# Fitting an antibody Fv around the N-terminus of a thioesterase domain protein

The most distinctive residue of this site was the target's N-terminal methionine, which offers both a flexible hydrophobic side chain and backbone groups for hydrogen bonding. The target was a thioesterase domain-containing protein from Actinomycetes, and the binder was an antibody Fv. All structures and binding effects here are model predictions, so experiments might show something different.

Target: MTVTAEAIYALAPYVRTLGVRFDRIAPDRVVARLAHSAALSTTGGGLHGGAVMGLADATAAVCAALNGSPGVAPATADSTTHFLRPVTDSAIATAVPMRVSARQVVVTVEVRDASGELCAHVVQTVRLLPPGT

Starting design: VH: QVQLVQSGAEVKKPGSSVKVSCKASGYTNTYYLISWVRQAPGQGLEYLGYIVPRTGYINYNEKFKGRVTITADKSTSTAYMELSSLRSEDTAVYYCARDTIPLYSAENDYVWGQGTMVTVSS VL: DVVMTQSPLSLPVTLGQPASISCRSSQSLVALNGNNVLNWFQQRPGQSPRRLIYKASDRDSGVPDRFSGSGSGTDFTLKISRVEAEDVGVYYCMQSLEAPFTFGQGTKLEIK

Predicted complex (target, then binder):
Amino acid sequence: MTVTAEAIYALAPYVRTLGVRFDRIAPDRVVARLAHSAALSTTGGGLHGGAVMGLADATAAVCAALNGSPGVAPATADSTTHFLRPVTDSAIATAVPMRVSARQVVVTVEVRDASGELCAHVVQTVRLLPPGT
Amino acid sequence: QVQLVQSGAEVKKPGSSVKVSCKASGYTNTYYLISWVRQAPGQGLEYLGYIVPRTGYINYNEKFKGRVTITADKSTSTAYMELSSLRSEDTAVYYCARDTIPLYSAENDYVWGQGTMVTVSS
Amino acid sequence: DVVMTQSPLSLPVTLGQPASISCRSSQSLVALNGNNVLNWFQQRPGQSPRRLIYKASDRDSGVPDRFSGSGSGTDFTLKISRVEAEDVGVYYCMQSLEAPFTFGQGTKLEIK
């Protein structure tokens, strides 16, 4: 099996359950999206903050894994999300590596709506676990 | 070095069910999936679905959804495929195959079981 | 579902001569990372299938170098530079970009 959206869903089924779709999978930049739906709504009618965080986490984990040695698995150590505007249509997450080391990757994620407005900013530290853990 | 050993041939009546096992041997720290593929006599290969034993993720071919059930037992390294409401056109050799899932693995193996003949006749 | 179409379905070849098998997909097999997610399998008479090629052109371990894969997008080719007696069997292409994974109809290679 080659690195595909199907491979990501197989490794992390929650990503498929949430409804995340990938638009780009590369070490320099991972792009994914999540459409708003009634099931993902918050009390204000926008995309639930937990869904925004789930989208960002999935996108960052893939980005981190692509920047590690073959056979390492990512594990989230820390995530900080700044919610700036509600998402009312689609959320588009763009993850880029900020710092890559042997033991961890610091990833930044920008979450934008369909109009391109910045709705959330995430900094996530992802540890790189040795093979077979 | 990974080997897949399947259960023996079966003869079934229409309307019954069959459960085929697929046991993996050989050590691996690799994330992998087990696919199920069948081949009717003189015909091509047809995909039924797969399971990822480590995460429990399952994908079914919609053509067989409702009749096929795929499971795994991690403690015995064995995957299972059960096909219900058997018909004569389900007569085929049933294969399991192990594929390596990339991203968290450096390995790239593809290994087939020996096949299990299932004959459905009245 | 992605439809995989092989040609020819029957391929008689003289020993020592080249053979070529075509596989066409109903949609692009290029993954988001730029790889072509196309596999070739060989099934000798009475045996389980064996993978020959993955990523359209990468030879699997232990596969003789007389087997080569090429192509991109929707059009793919498996070539055997010099057919040997042990090459008799049925050859399948398979896409694994999207579930359900789908196979071509198979190409039966026979010695004339």

Numbering is sequential along each chain and follows no antibody scheme. Binder residues carry VH or VL, and all others belong to the target. Each candidate was built on and compared with the working design, the best one up to that point.

## The CDRs around Glu6 and the target's loops

The first candidate combined VH Y31F, Y50T and S105R. VH Tyr31 had rested on Leu11, VH Tyr50 had hydrogen-bonded to Glu6, and VH Ser105 had grazed Gly71. The prediction: a far worse binder. The complex could not be modelled reliably, so there were no contacts to explain the drop.

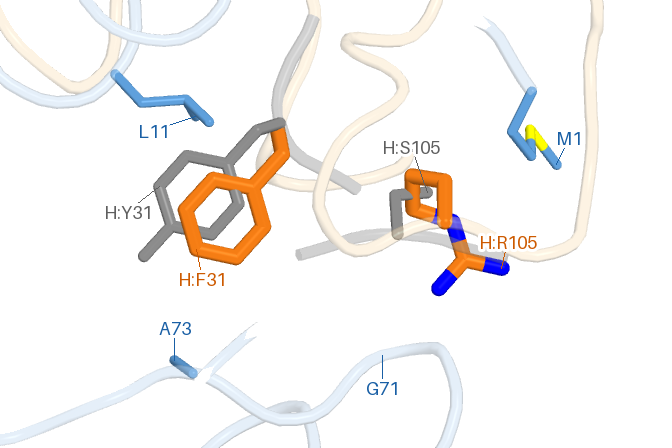
VH Y31F and S105R are shown with target Met1, Leu11, Gly71 and Ala73, with old side chains gray, new ones orange and target residues blue. Dashes in these pictures mark polar contacts in a single prediction; the text counts only contacts that most of the models share.

VH N29S, Y50R and A106K changed the same Glu6 partner, along with VH Asn29, which brushed Gly132, and VH Ala106, which lay against Pro70. Where these mutations were made, predicted affinity slipped. VH Arg50 formed a salt bridge with Glu6 and VH Lys106 kept Pro70, but VH Ser29 had no stable partner, and VL Phe101 lost Met1 and Glu6. The charge pair may not have repaid the lost aromatic packing.

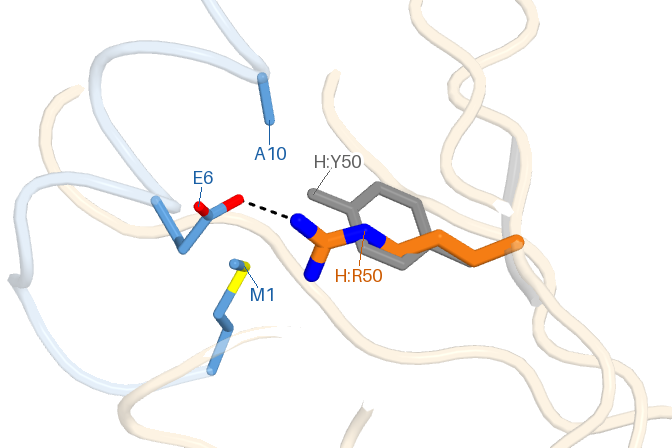
VH Y50R is shown with target Met1, Glu6 and Ala10.

Next came VH N29L, at the edge of Gly132, and VL S96E, where the serine had made no lasting contact. With both applied, modelled binding was enhanced, and the pair entered the working design. VH Leu29 settled against Gly132, VL Glu96 reached Met1, and VH Asn59 gained a hydrogen bond to Glu6. An acid might suit the positively charged N-terminus, though neither mutation was tested alone.

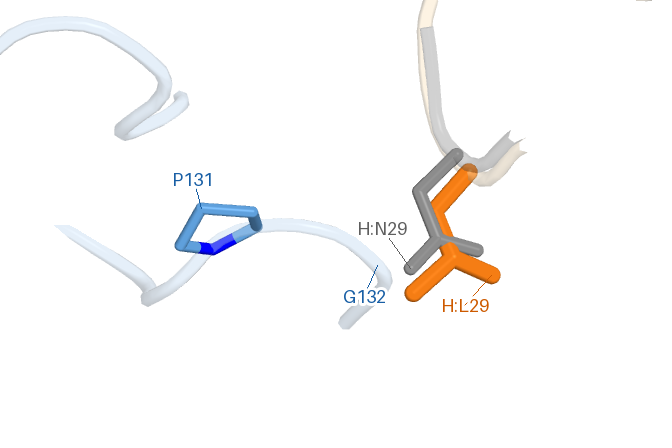
VH N29L is shown with target Pro131 and Gly132.

## The VH loops along Leu11 and the first helix

VH A106P replaced the CDR-H3 alanine beside Pro70. The binder was now predicted to bind far less readily. The proline made no consistent contact, and VH Leu29, VH Tyr31 and VH Ile101 lost Gly132, Leu11 and Met1, respectively. Proline restricts the backbone and removes its amide hydrogen, so it probably reshaped the loop and disturbed its neighbors.

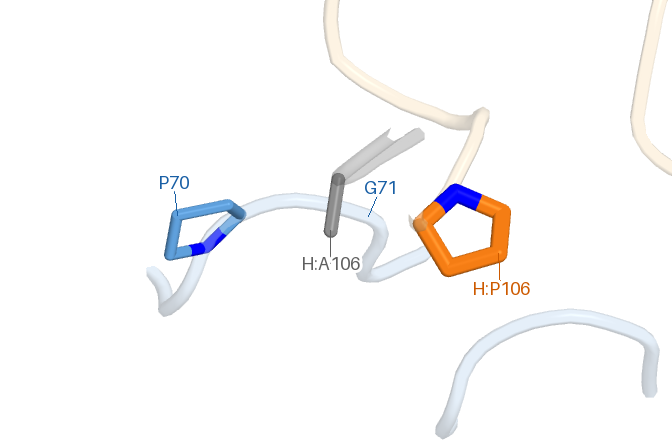
VH A106P is shown with target Pro70 and Gly71.

VH Y31H and L103Q altered two residues touching Leu11, of which VH Leu103 also met Ala65 and Leu66. Relative to the working design, they made the computed interaction weaker. VH His31 only skimmed Leu11 and Thr133, while VH Gln103 left its patch for Val3. This nonpolar surface likely gave the more polar side chains little in return for shedding water.

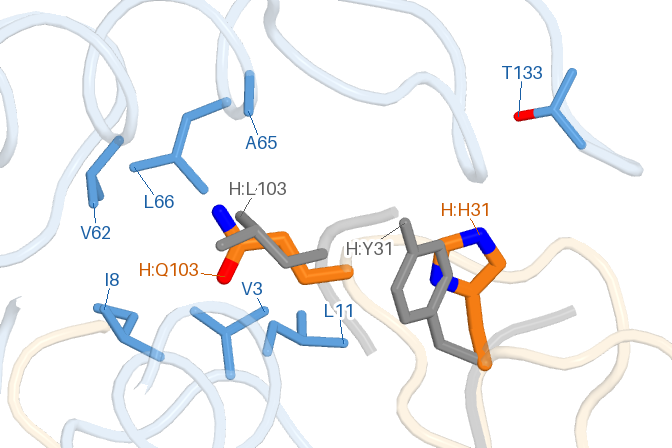
VH L103Q and Y31H are shown with target residues including Val3, Leu11, Ala65 and Leu66.

VH Y104F removed the hydroxyl from a ring lying against Leu11, Ala65, Ala73 and Pro74. The modelled result: essentially no change in binding, and the tyrosine stayed. Phenylalanine kept all those partners except Ala65, suggesting that the ring did most of the work.

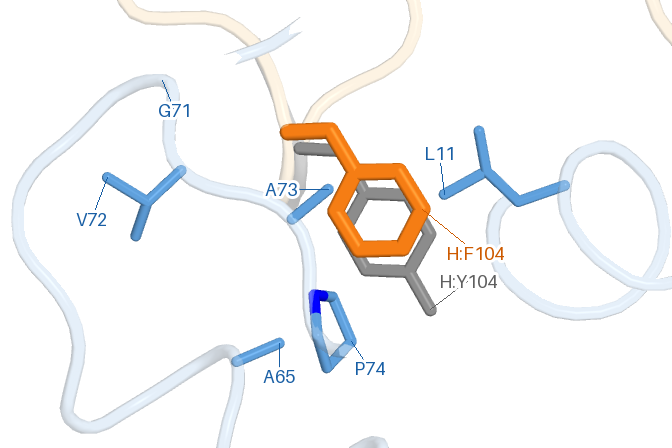
VH Y104F is shown with target residues including Leu11, Ala65, Ala73 and Pro74.

VH T55K replaced a threonine that hydrogen-bonded to the Ala10 backbone and touched Leu11 and Pro13. Where lysine was introduced, expected affinity fell. It bonded to the Leu11 backbone instead and gave up Pro13. VH Tyr57 also lost its packing with Tyr9 and Arg16, and VH Asn59 its bond to Glu6. A long, charged chain seemed a poorer cover for this stretch of helix.

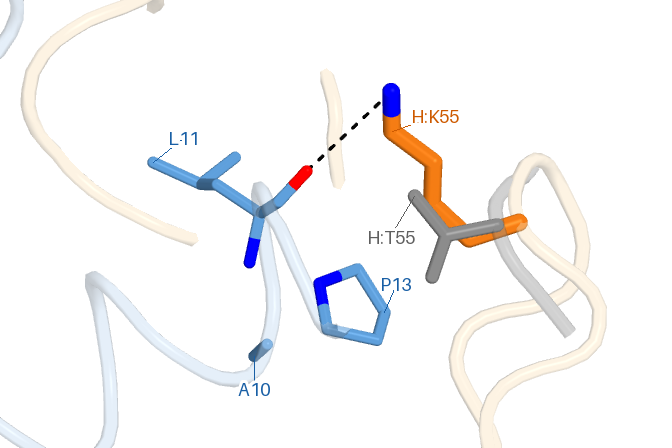
VH T55K is shown with target Ala10, Leu11 and Pro13.

VH P102L came with VH S105T. The proline had nestled among Met1, Thr2, Val3 and Ala7, whereas the serine had just reached Gly71. With the pair applied, predicted binding was sharply reduced. VH Leu102 retained only Ala7, VH Thr105 made glancing contacts, and VH Leu33 lost Met1. The compact proline ring may have fitted CDR-H3 to the N-terminal segment, although its effect was not isolated.

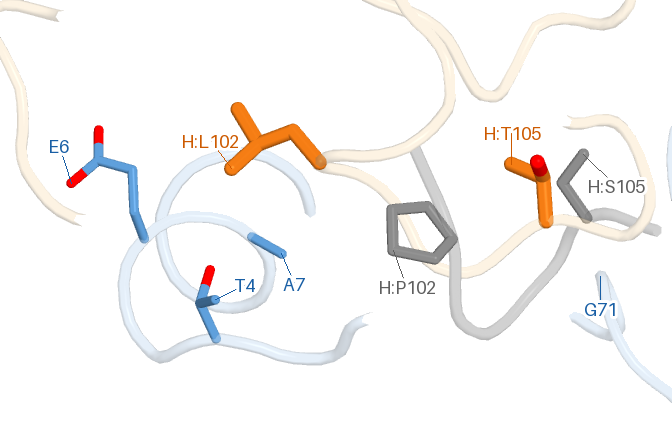
VH P102L and S105T are shown with target Thr4, Glu6, Ala7 and Gly71, with the old binder laid onto the new pose.

Another candidate joined VH Y31I and Y57L to VL F101W. VH Tyr31 had touched Leu11, and VL Phe101 had met Met1 and Glu6. VH Tyr57 had spanned Tyr9, Ala10, Pro13 and Arg16, hydrogen-bonding to the last. Compared with the working design, the modelled interaction was weaker. VH Ile31 and VL Trp101 kept their partners, but VH Leu57 held only Ala10 and Pro13, making its shorter reach and missing hydroxyl plausible causes.

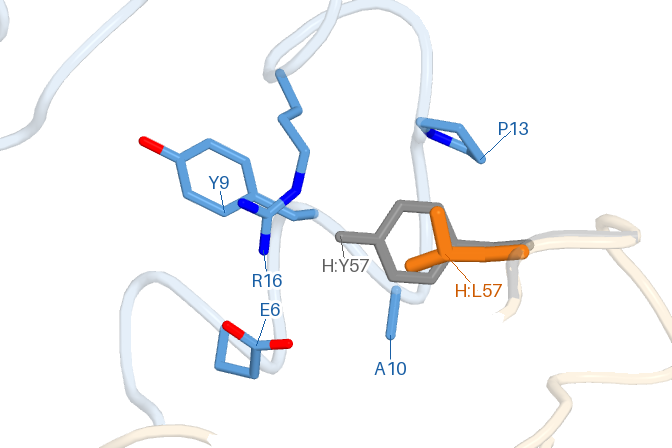
VH Y57L is shown with target Glu6, Tyr9, Ala10, Pro13 and Arg16.

VH Y50N and V52M were tried with VL V37T. The old residues had engaged Glu6, Ala10, and the Thr2 and Thr4 pair, respectively. This Fv was expected to bind much less readily. Its pose shifted, VH Asn50 lost hold of Glu6, and VL Thr37 kept only Thr2, though VH Met52 still met Ala10. Asparagine was perhaps too short to stand in for tyrosine, but any of the three could have contributed.

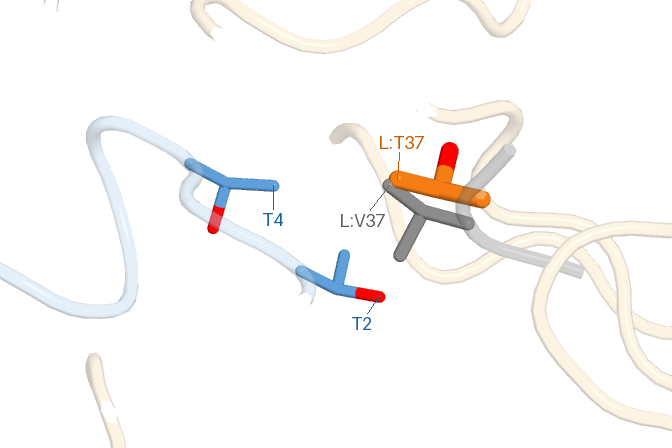
VL V37T is shown with target Thr2 and Thr4.

VH L29H and T55Y replaced the leucine on Gly132 and the threonine beside Ala10, Leu11 and Pro13. The computed verdict: about the same binding, with neither mutation kept. VH His29 lost its contact, while VH Tyr55 bonded to the Leu11 backbone and covered Leu11 and Pro13. As with lysine, VH Tyr57 lost packing with Tyr9 and Arg16, so retaining Pro13 may help explain why this candidate fared better than VH T55K.

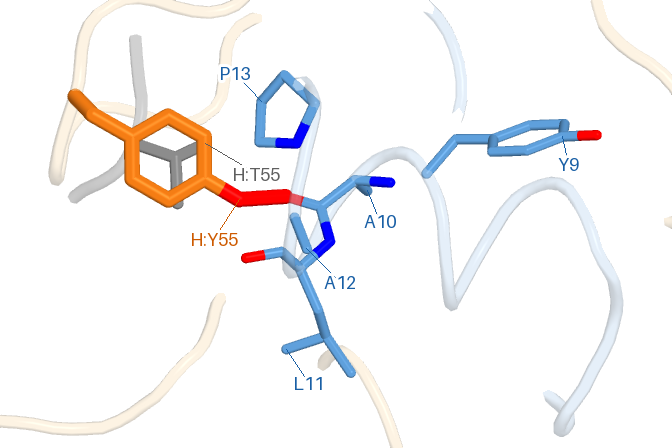
VH T55Y is shown with target Tyr9 through Pro13.

## The VL loops, the N-terminal segment and the CDR-H1 edge

VH I101W was combined with VL N33I and F101N. VH Ile101 had contacted Met1, Ala7 and Leu11, VL Asn33 had brushed Thr2, Val3 and Ile25, and VL Phe101 had lain on Met1 and Glu6. Where all three were changed, predicted affinity dropped steeply. VH Trp101 kept the same partners and VL Ile33 pressed against Val3, but VL Asn101 disengaged and VH Val52 lost Ala10. Crowding by tryptophan or loss of the VL ring could have been responsible.

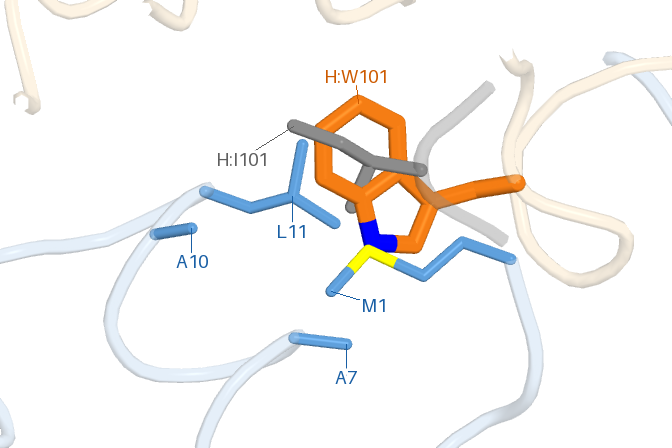
VH I101W is shown with target Met1, Ala7, Ala10 and Leu11.

VL A99P changed a CDR-L3 alanine that scarcely reached Glu6. With it applied, computed binding was enhanced, and it joined the working design. The proline sat against Glu6, VH Tyr57 gained a hydrogen bond to that glutamate, and VH Thr100 bonded backbone to backbone with Met1. VL Glu96 lost Met1 and VL Phe101 lost Glu6, but a snugger fit from proline, and perhaps a stiffer loop, apparently outweighed that.

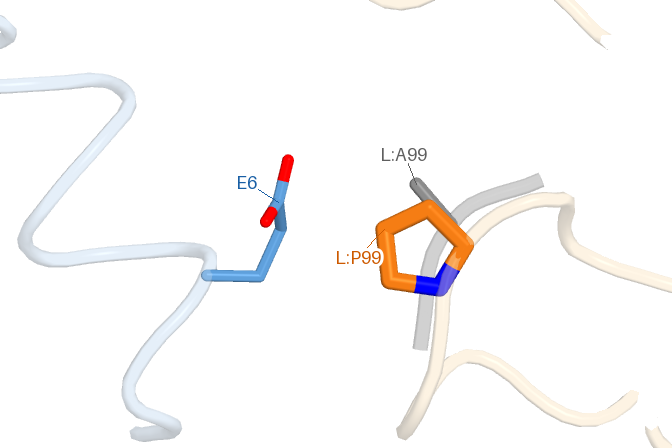
VL A99P is shown with target Glu6.

VH L29F and VL L97S replaced leucines with only marginal contacts at this stage, the first with Pro131 and Gly132 and the second with Thr4. The binder was now modelled as binding far less readily. Neither new residue held the target, and packing disappeared between VH Tyr31 and Leu11, VH Tyr57 and Arg16, and VH Ile101 and Met1. Other contacts formed, so the damage looked indirect, and its source was unclear.

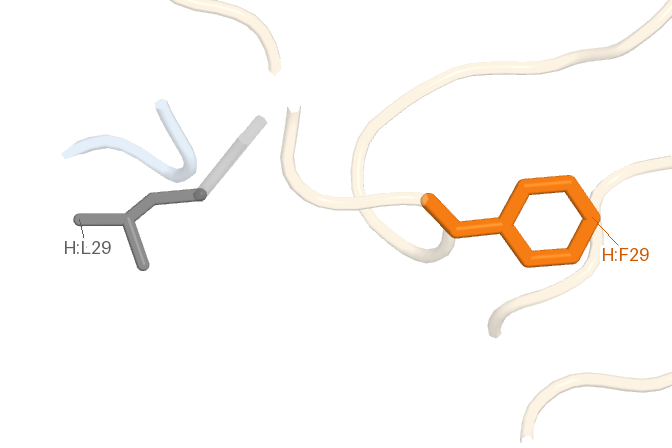
VH L29F is shown with the old binder laid onto the new pose and no target residue close enough to draw.

VH L29I, Y57E and D99Y followed. VH Leu29 had skimmed Pro131 and Gly132, VH Tyr57 had bonded to Glu6 while covering Tyr9, Ala10, Pro13 and Arg16, and VH Asp99 had bonded to the Met1 backbone. Relative to the working design, the predicted interaction was far weaker. No dependable structure emerged, so repulsion between VH Glu57 and Glu6, or the loss of an acid beside the N-terminus, remained guesses.

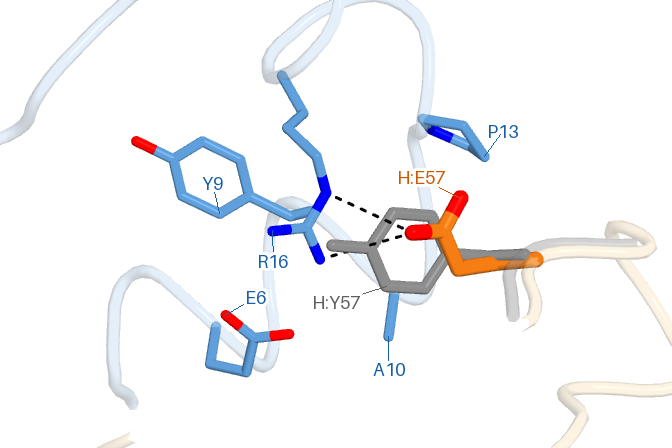
VH Y57E is shown with target Glu6, Tyr9, Ala10, Pro13 and Arg16.

VH L29E and VL L97A revisited the leucines near Gly132 and Thr4. The prediction: no real change in binding, and the working design stood. Neither replacement made a lasting contact. Those light touches therefore seemed dispensable, and losing them was unlikely to explain the result for VH L29F with VL L97S.

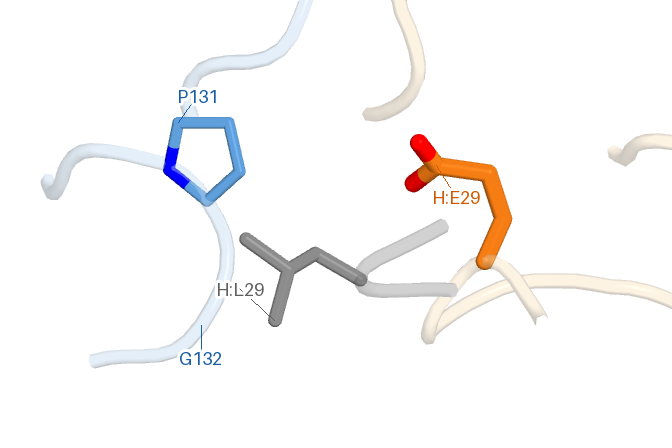
VH L29E is shown with target Pro131 and Gly132.

VH L29N was combined with VL N35D and V37A. VH Leu29 had grazed Pro131 and Gly132, VL Asn35 had brushed Thr2, and VL Val37 had rested on Thr2 and Thr4. Where these were made, predicted affinity climbed, and all three were kept. VH Asn29 and VL Asp35 touched the target only lightly, and VL Ala37 retained Thr2. VL Asn33 gained packing with Val3, while VL Lys55 lost Thr2 and VL Phe101 lost Met1. The smaller alanine may have let CDR-L1 settle differently, but the contacts did not clearly explain the gain.

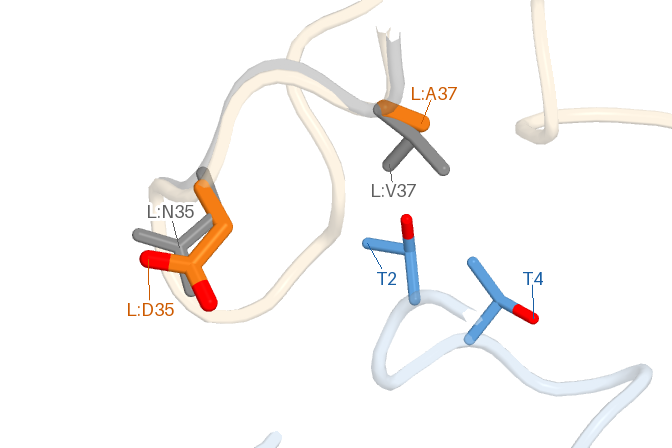
VL V37A and N35D are shown with target Thr2 and Thr4.

## The interface as a whole

That candidate was the best overall, with a confidently modelled interface and far better predicted binding than the start. It carried VL N35D, V37A, S96E and A99P, with VH position 29 back at its starting asparagine.

Final design: VH: QVQLVQSGAEVKKPGSSVKVSCKASGYTNTYYLISWVRQAPGQGLEYLGYIVPRTGYINYNEKFKGRVTITADKSTSTAYMELSSLRSEDTAVYYCARDTIPLYSAENDYVWGQGTMVTVSS VL: DVVMTQSPLSLPVTLGQPASISCRSSQSLVALNGDNALNWFQQRPGQSPRRLIYKASDRDSGVPDRFSGSGSGTDFTLKISRVEAEDVGVYYCMQELEPPFTFGQGTKLEIK

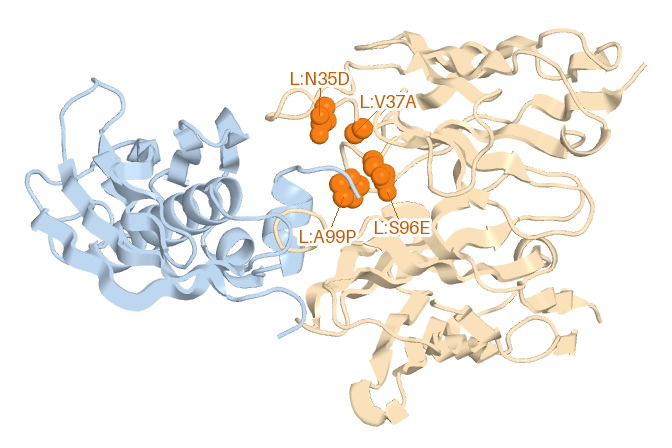
The final complex is shown with the target pale blue, the binder pale orange and side chains that differ from the start as orange spheres.

At the target's N-terminus, the predictions favored backbone hydrogen bonds to Met1 from VH Asp99 and VH Thr100, surrounded by nonpolar VH Leu33, VH Ile101 and VH Pro102. At Glu6, they favored neutral hydrogen-bond donors, namely VH Tyr50, VH Tyr57 and VH Asn59, with VL Pro99 alongside. Around Leu11, they favored hydrophobic cover from VH Tyr31, VH Leu103 and either tyrosine or phenylalanine at VH position 104, plus a residue at VH position 55 that reached Pro13.

The predictions argued most directly against proline at VH position 106 and lysine at VH position 55, each tested alone. Candidates that replaced VH Tyr50, VH Tyr57, VH Asp99 or VH Pro102, enlarged VH Ile101, or made VH Leu103 polar also fared worse, though always alongside other mutations.